Substitutions in an antibody Fv against small nuclear ribonucleoprotein polypeptide A'

The starting design was an antibody Fv that sat on the N-terminal region of metazoan small nuclear ribonucleoprotein polypeptide A', mainly through its heavy-chain loops. All structures and outcomes here were predicted computationally, without experimental testing.

Target sequence: MVKLSAELIEQAAQYTNPVRDRELDLRGYKIPVLENLGATLDQFDTIDFSDNEIRKLDGFPLLKRLKTVLMNNNRIWERLGESLHTDRFNSKILI

Starting design: VH: EVQLVESGGGLVQPKGSLKLSCAASGFTFSDFTMNWVRQAPGKGLEWVARIRSKWFGYATYYADSVKDRFTISRDDSQSMLYLQMNNLKTEDTAMYYCVRQGRIGERVPEEENPPYWGQGTLVTVSA VL: DIQMTQSTSSLSASLGDRVTISCRASQDIDLLLNWYQQKPDGTVKVLIYYSDKLQSGVPSRFSGSGSGTDYSLTISNLEQEDIATYFCQQLYSSSYTFGGGTKLEIK

Binder residues carry the prefix HC (heavy chain) or LC (light chain), and unprefixed residues belong to the target. Numbering is sequential along each chain and follows no antibody scheme.

Glu7 and Glu10, on a target helix, formed salt bridges with HC Arg50 and HC Arg52, and LC Tyr96 hydrogen-bonded to Glu7. HC Phe56 lay against Ile9, Glu10, Ala39 and Phe44, while HC Ile104 in CDR-H3 paired its backbone with those of Gln11 and Ala13.

1. HC R50Y/LC Y92H was predicted to bind better than the starting design and became the baseline. HC Tyr50 gave up the arginine's salt bridges and only grazed Glu7, as did either residue at LC 92. HC Gln101 gained a hydrogen bond to Glu10, while HC Arg52 lost its bridge to Glu10 and HC Arg103 its bond to the Gln14 backbone. These contacts did not readily explain the gain.

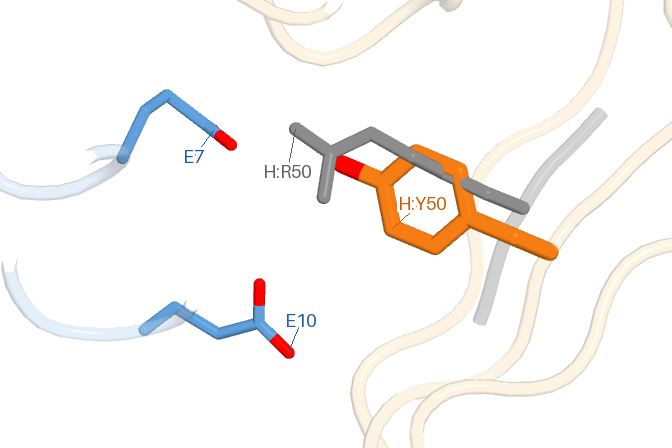
HC R50Y, with the old side chain in gray, the new one in orange, and target Glu7 and Glu10 in blue. Only one of the repeated predictions is pictured each time, with dashes for its possible hydrogen bonds; the text counts only contacts that most of the models share.

2. With HC Y50S, predicted binding worsened, and the baseline was kept. Serine lost the light contact with Glu7, and the HC Gln101 bond to Glu10 disappeared. A bulky residue here may have helped position its neighbours.

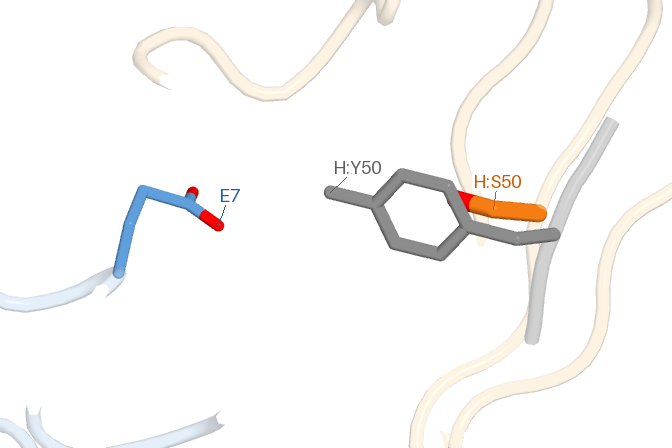
HC Y50S beside target Glu7.

3. HC R107Q/LC L32K was predicted to bind far worse and was discarded. HC Arg107 had rested against Arg27 despite their like charges, and LC Leu32 had skimmed Ser5, Glu7, Leu8 and Gln11. The variant could not be placed reliably, so any relief of repulsion was apparently outweighed by the cost of one or both substitutions.

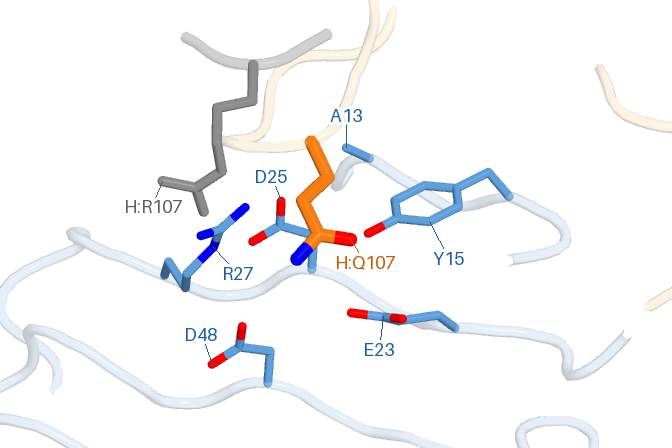
HC R107Q overlaid on the earlier pose, near target Glu23, Asp25 and Arg27.

4. The pair HC I104M/LC Y50R gave worse predicted binding and was dropped. Both new residues still lay against Tyr29, but methionine lacked isoleucine's packing and backbone hydrogen bond with Gln11, and HC Gln101 released Glu10. The branched isoleucine may have held the loop in better register, although the LC substitution could also have contributed.

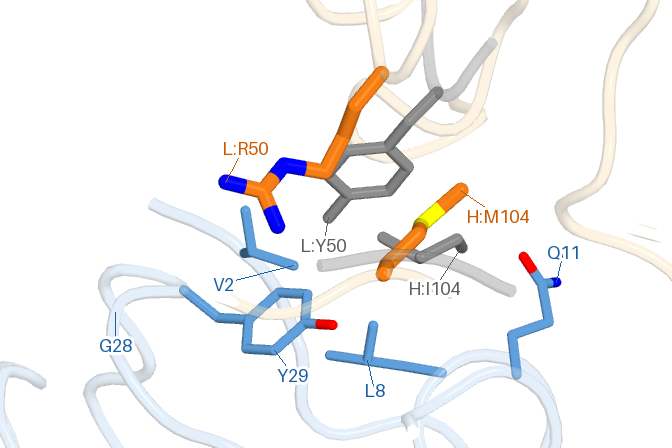
HC I104M/LC Y50R with target Leu8, Gln11 and Tyr29.

5. HC D31N/F56L left the baseline in place, being predicted to bind much worse. No dependable binding mode emerged. HC Asp31 had only brushed Arg22, whereas HC Phe56 had covered Ile9, Glu10 and Phe44. Removing the ring from this largely hydrophobic patch was the likelier cause, though it was not tested alone.

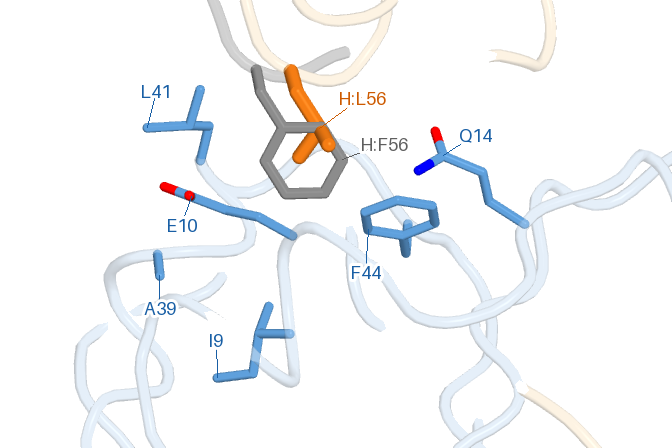
HC F56L among target Ile9, Glu10, Ala39 and Phe44.

6. For LC L91V/Y96Q, the prediction was far worse binding, and neither substitution was kept. LC Leu91 had bonded to Gln11 through its backbone, and LC Tyr96 to Glu7; the variant's position was uncertain. Valine could in principle keep a backbone bond, so suspicion fell more on the shorter reach of glutamine.

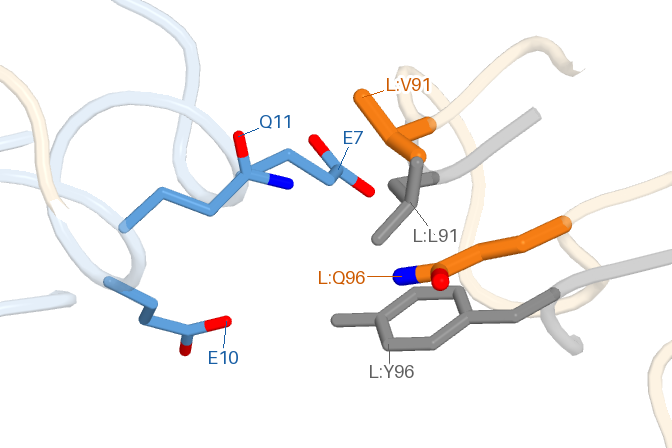
LC L91V/Y96Q with target Glu7, Glu10 and Gln11.

7. HC Q101I/I104P was predicted to bind far worse and was set aside. It yielded no credible complex. Isoleucine could not reproduce the polar contact of HC Gln101 with Glu10, and proline, lacking an amide hydrogen, may have disrupted backbone pairing with Gln11 and Ala13.

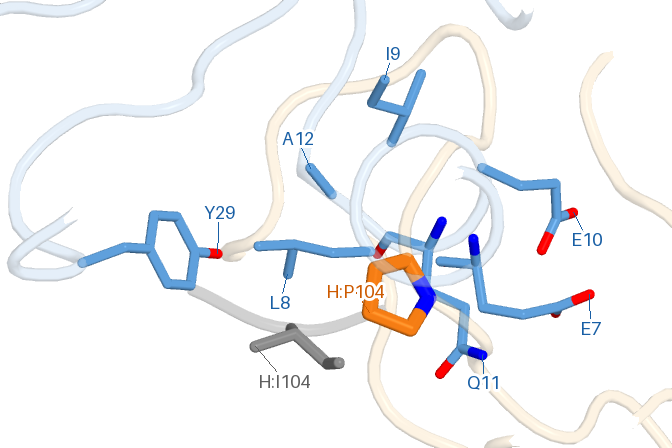
HC I104P overlaid on the earlier pose, with target Glu10, Gln11, Ala12 and Tyr29.

8. Combining HC F56Q/I104S made predicted binding much worse, so the baseline stood. Polar side chains replaced hydrophobic ones at both the Ile9/Phe44 patch and the Gln11/Tyr29 surface, and the Fv found no clear position. Lost packing was a plausible cause, but the sites could not be separated.

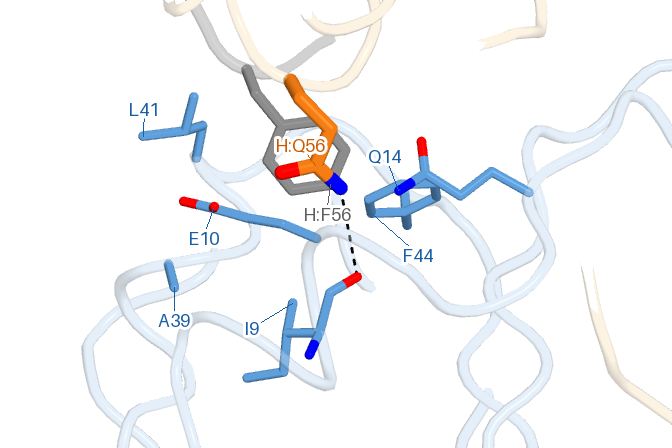
HC F56Q among target Ile9, Glu10, Leu41 and Phe44.

9. LC Y96A, made alone, was predicted to bind far worse and was rejected. Alanine removed the ring and the hydroxyl available to Glu7, and no reliable pose remained. This step isolated LC 96 as important and supported the reading of step 6.

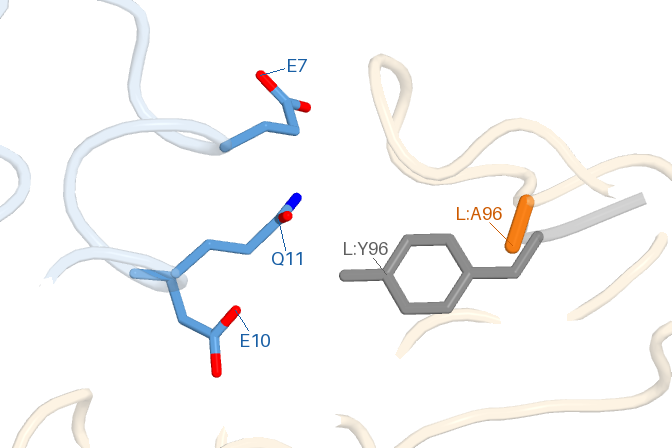
LC Y96A with target Glu7, Glu10 and Gln11.

10. HC Y50W/P115G was predicted to bind better and became the baseline. Tryptophan, like tyrosine, only grazed Glu7, and neither residue at HC 115 contacted the target consistently. However, HC Arg52 regained its salt bridge with Glu10. The larger ring or a more flexible CDR-H3 base may have acted indirectly.

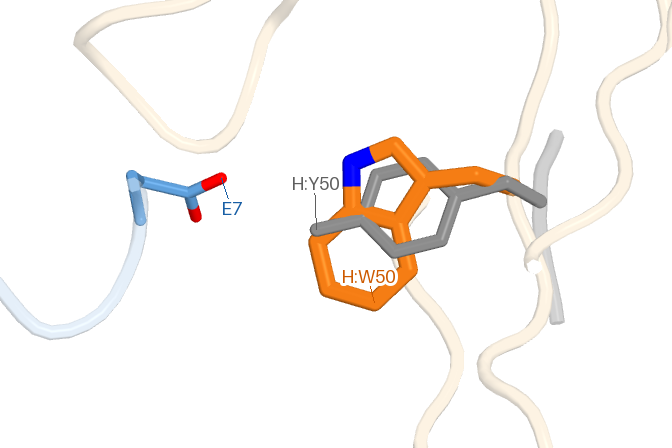
HC Y50W beside target Glu7.

11. LC L31R/Y96N gave much worse predicted binding and was not retained. LC Leu31 had scarcely reached Val2, whereas LC Tyr96 had both bonded to and leaned on Glu7. The variant had no well-defined placement, consistent with asparagine being too short, though the new arginine may have contributed.

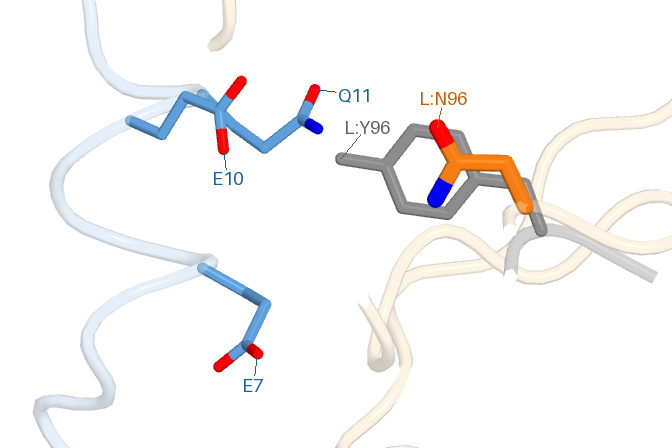
LC Y96N with target Glu7, Glu10 and Gln11.

12. With HC R103N/LC S94D, the Fv was predicted to bind far worse, leaving the baseline unchanged. HC Arg103 had lain along Ala13 and Gln14 and bonded to the Gln14 backbone, while LC Ser94 had just reached Glu7. Shortening the former or putting a negative charge near Glu7 could each explain why no convincing complex formed.

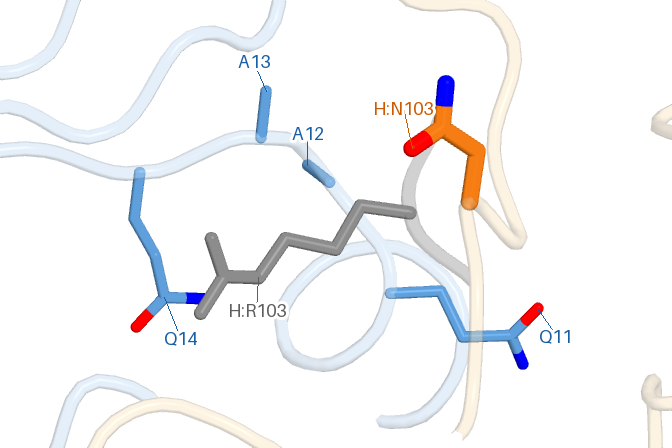
HC R103N overlaid on the earlier pose, with target Gln11, Ala12, Ala13 and Gln14.

13. The single substitution LC H92N was predicted to bind better and was carried into the baseline. Asparagine touched Glu7 as lightly as histidine had, so the contacts offered no explanation.

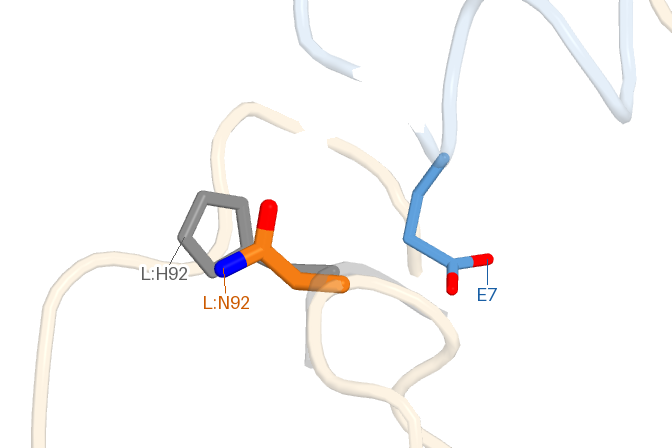
LC H92N beside target Glu7.

14. LC L91T/Y96R was predicted to bind about as well as the baseline, which was retained. Threonine kept the backbone bond to Gln11 and exchanged packing for further hydrogen bonding. LC Arg96 formed salt bridges with Glu7 and Glu10, but HC Arg52 lost its own to Glu10, suggesting that gains and losses cancelled.

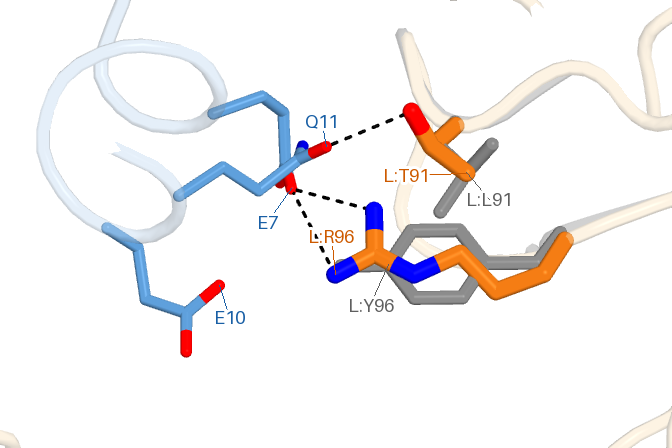
LC L91T/Y96R with target Glu7, Glu10 and Gln11.

15. HC W50Y/LC Y96R left predicted binding essentially unchanged and was not adopted. HC 50 stayed in marginal contact with Glu7. LC Arg96 again bridged to Glu7 and Glu10 as HC Arg52 let go of Glu10, as though the arginines competed for it.

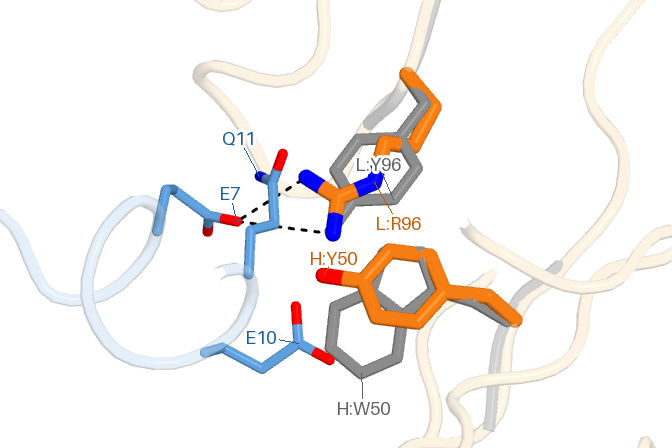
HC W50Y/LC Y96R with target Glu7, Glu10 and Gln11.

16. LC N92V/Y96R was predicted to bind far worse and was discarded. The salt bridges shifted just as in steps 14 and 15, which pointed to valine, or its pairing with arginine, as the cause. Valine still grazed Glu7, so the contacts did not account for the drop.

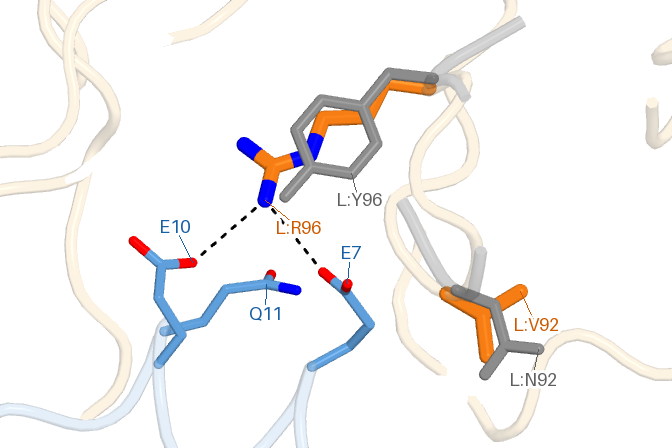
LC N92V/Y96R with target Glu7, Glu10 and Gln11.

The best design was that of step 13, which differed from the start by HC R50W/P115G and LC Y92N. It was predicted to bind far better than the starting design, with moderate confidence in the modelled interface.

Final design: VH: EVQLVESGGGLVQPKGSLKLSCAASGFTFSDFTMNWVRQAPGKGLEWVAWIRSKWFGYATYYADSVKDRFTISRDDSQSMLYLQMNNLKTEDTAMYYCVRQGRIGERVPEEENPGYWGQGTLVTVSA VL: DIQMTQSTSSLSASLGDRVTISCRASQDIDLLLNWYQQKPDGTVKVLIYYSDKLQSGVPSRFSGSGSGTDYSLTISNLEQEDIATYFCQQLNSSSYTFGGGTKLEIK

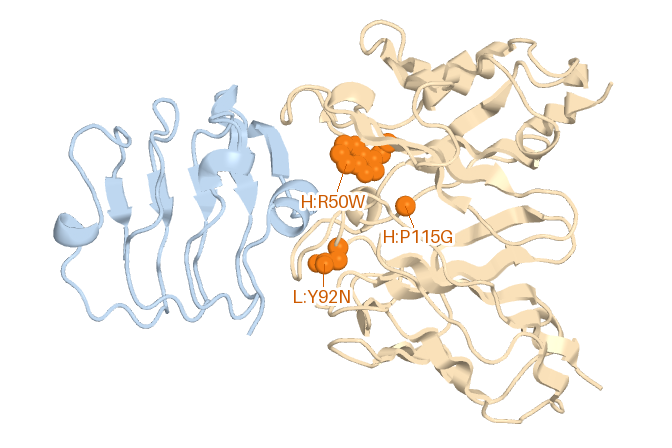
The final complex, with the target in pale blue, the binder in pale orange, and side chains that differ from the start as orange spheres.

Overall, the predictions favored a binder that met Glu7 and Glu10 with positive charge and hydrogen-bond donors, supplied by HC Arg52, HC Thr33, HC Gln101 and LC Tyr96. LC 96 needed a long side chain able to bond to Glu7: tyrosine served, and arginine was tolerated in some pairings without a net gain. The predictions also favored keeping aromatic HC Phe56 against Ile9 and Phe44, branched HC Ile104 against Gln11 and Tyr29, and long HC Arg103 along Gln14, although that evidence came from paired substitutions. Gains arose at the margins, with a large aromatic residue at HC 50, accompanied by glycine at HC 115, and with asparagine at LC 92. The predictions argued most directly against small residues at LC 96 and HC 50 and, less certainly, against valine at LC 92, proline or serine at HC 104, loss of the HC 56 ring, and added negative charge near Glu7.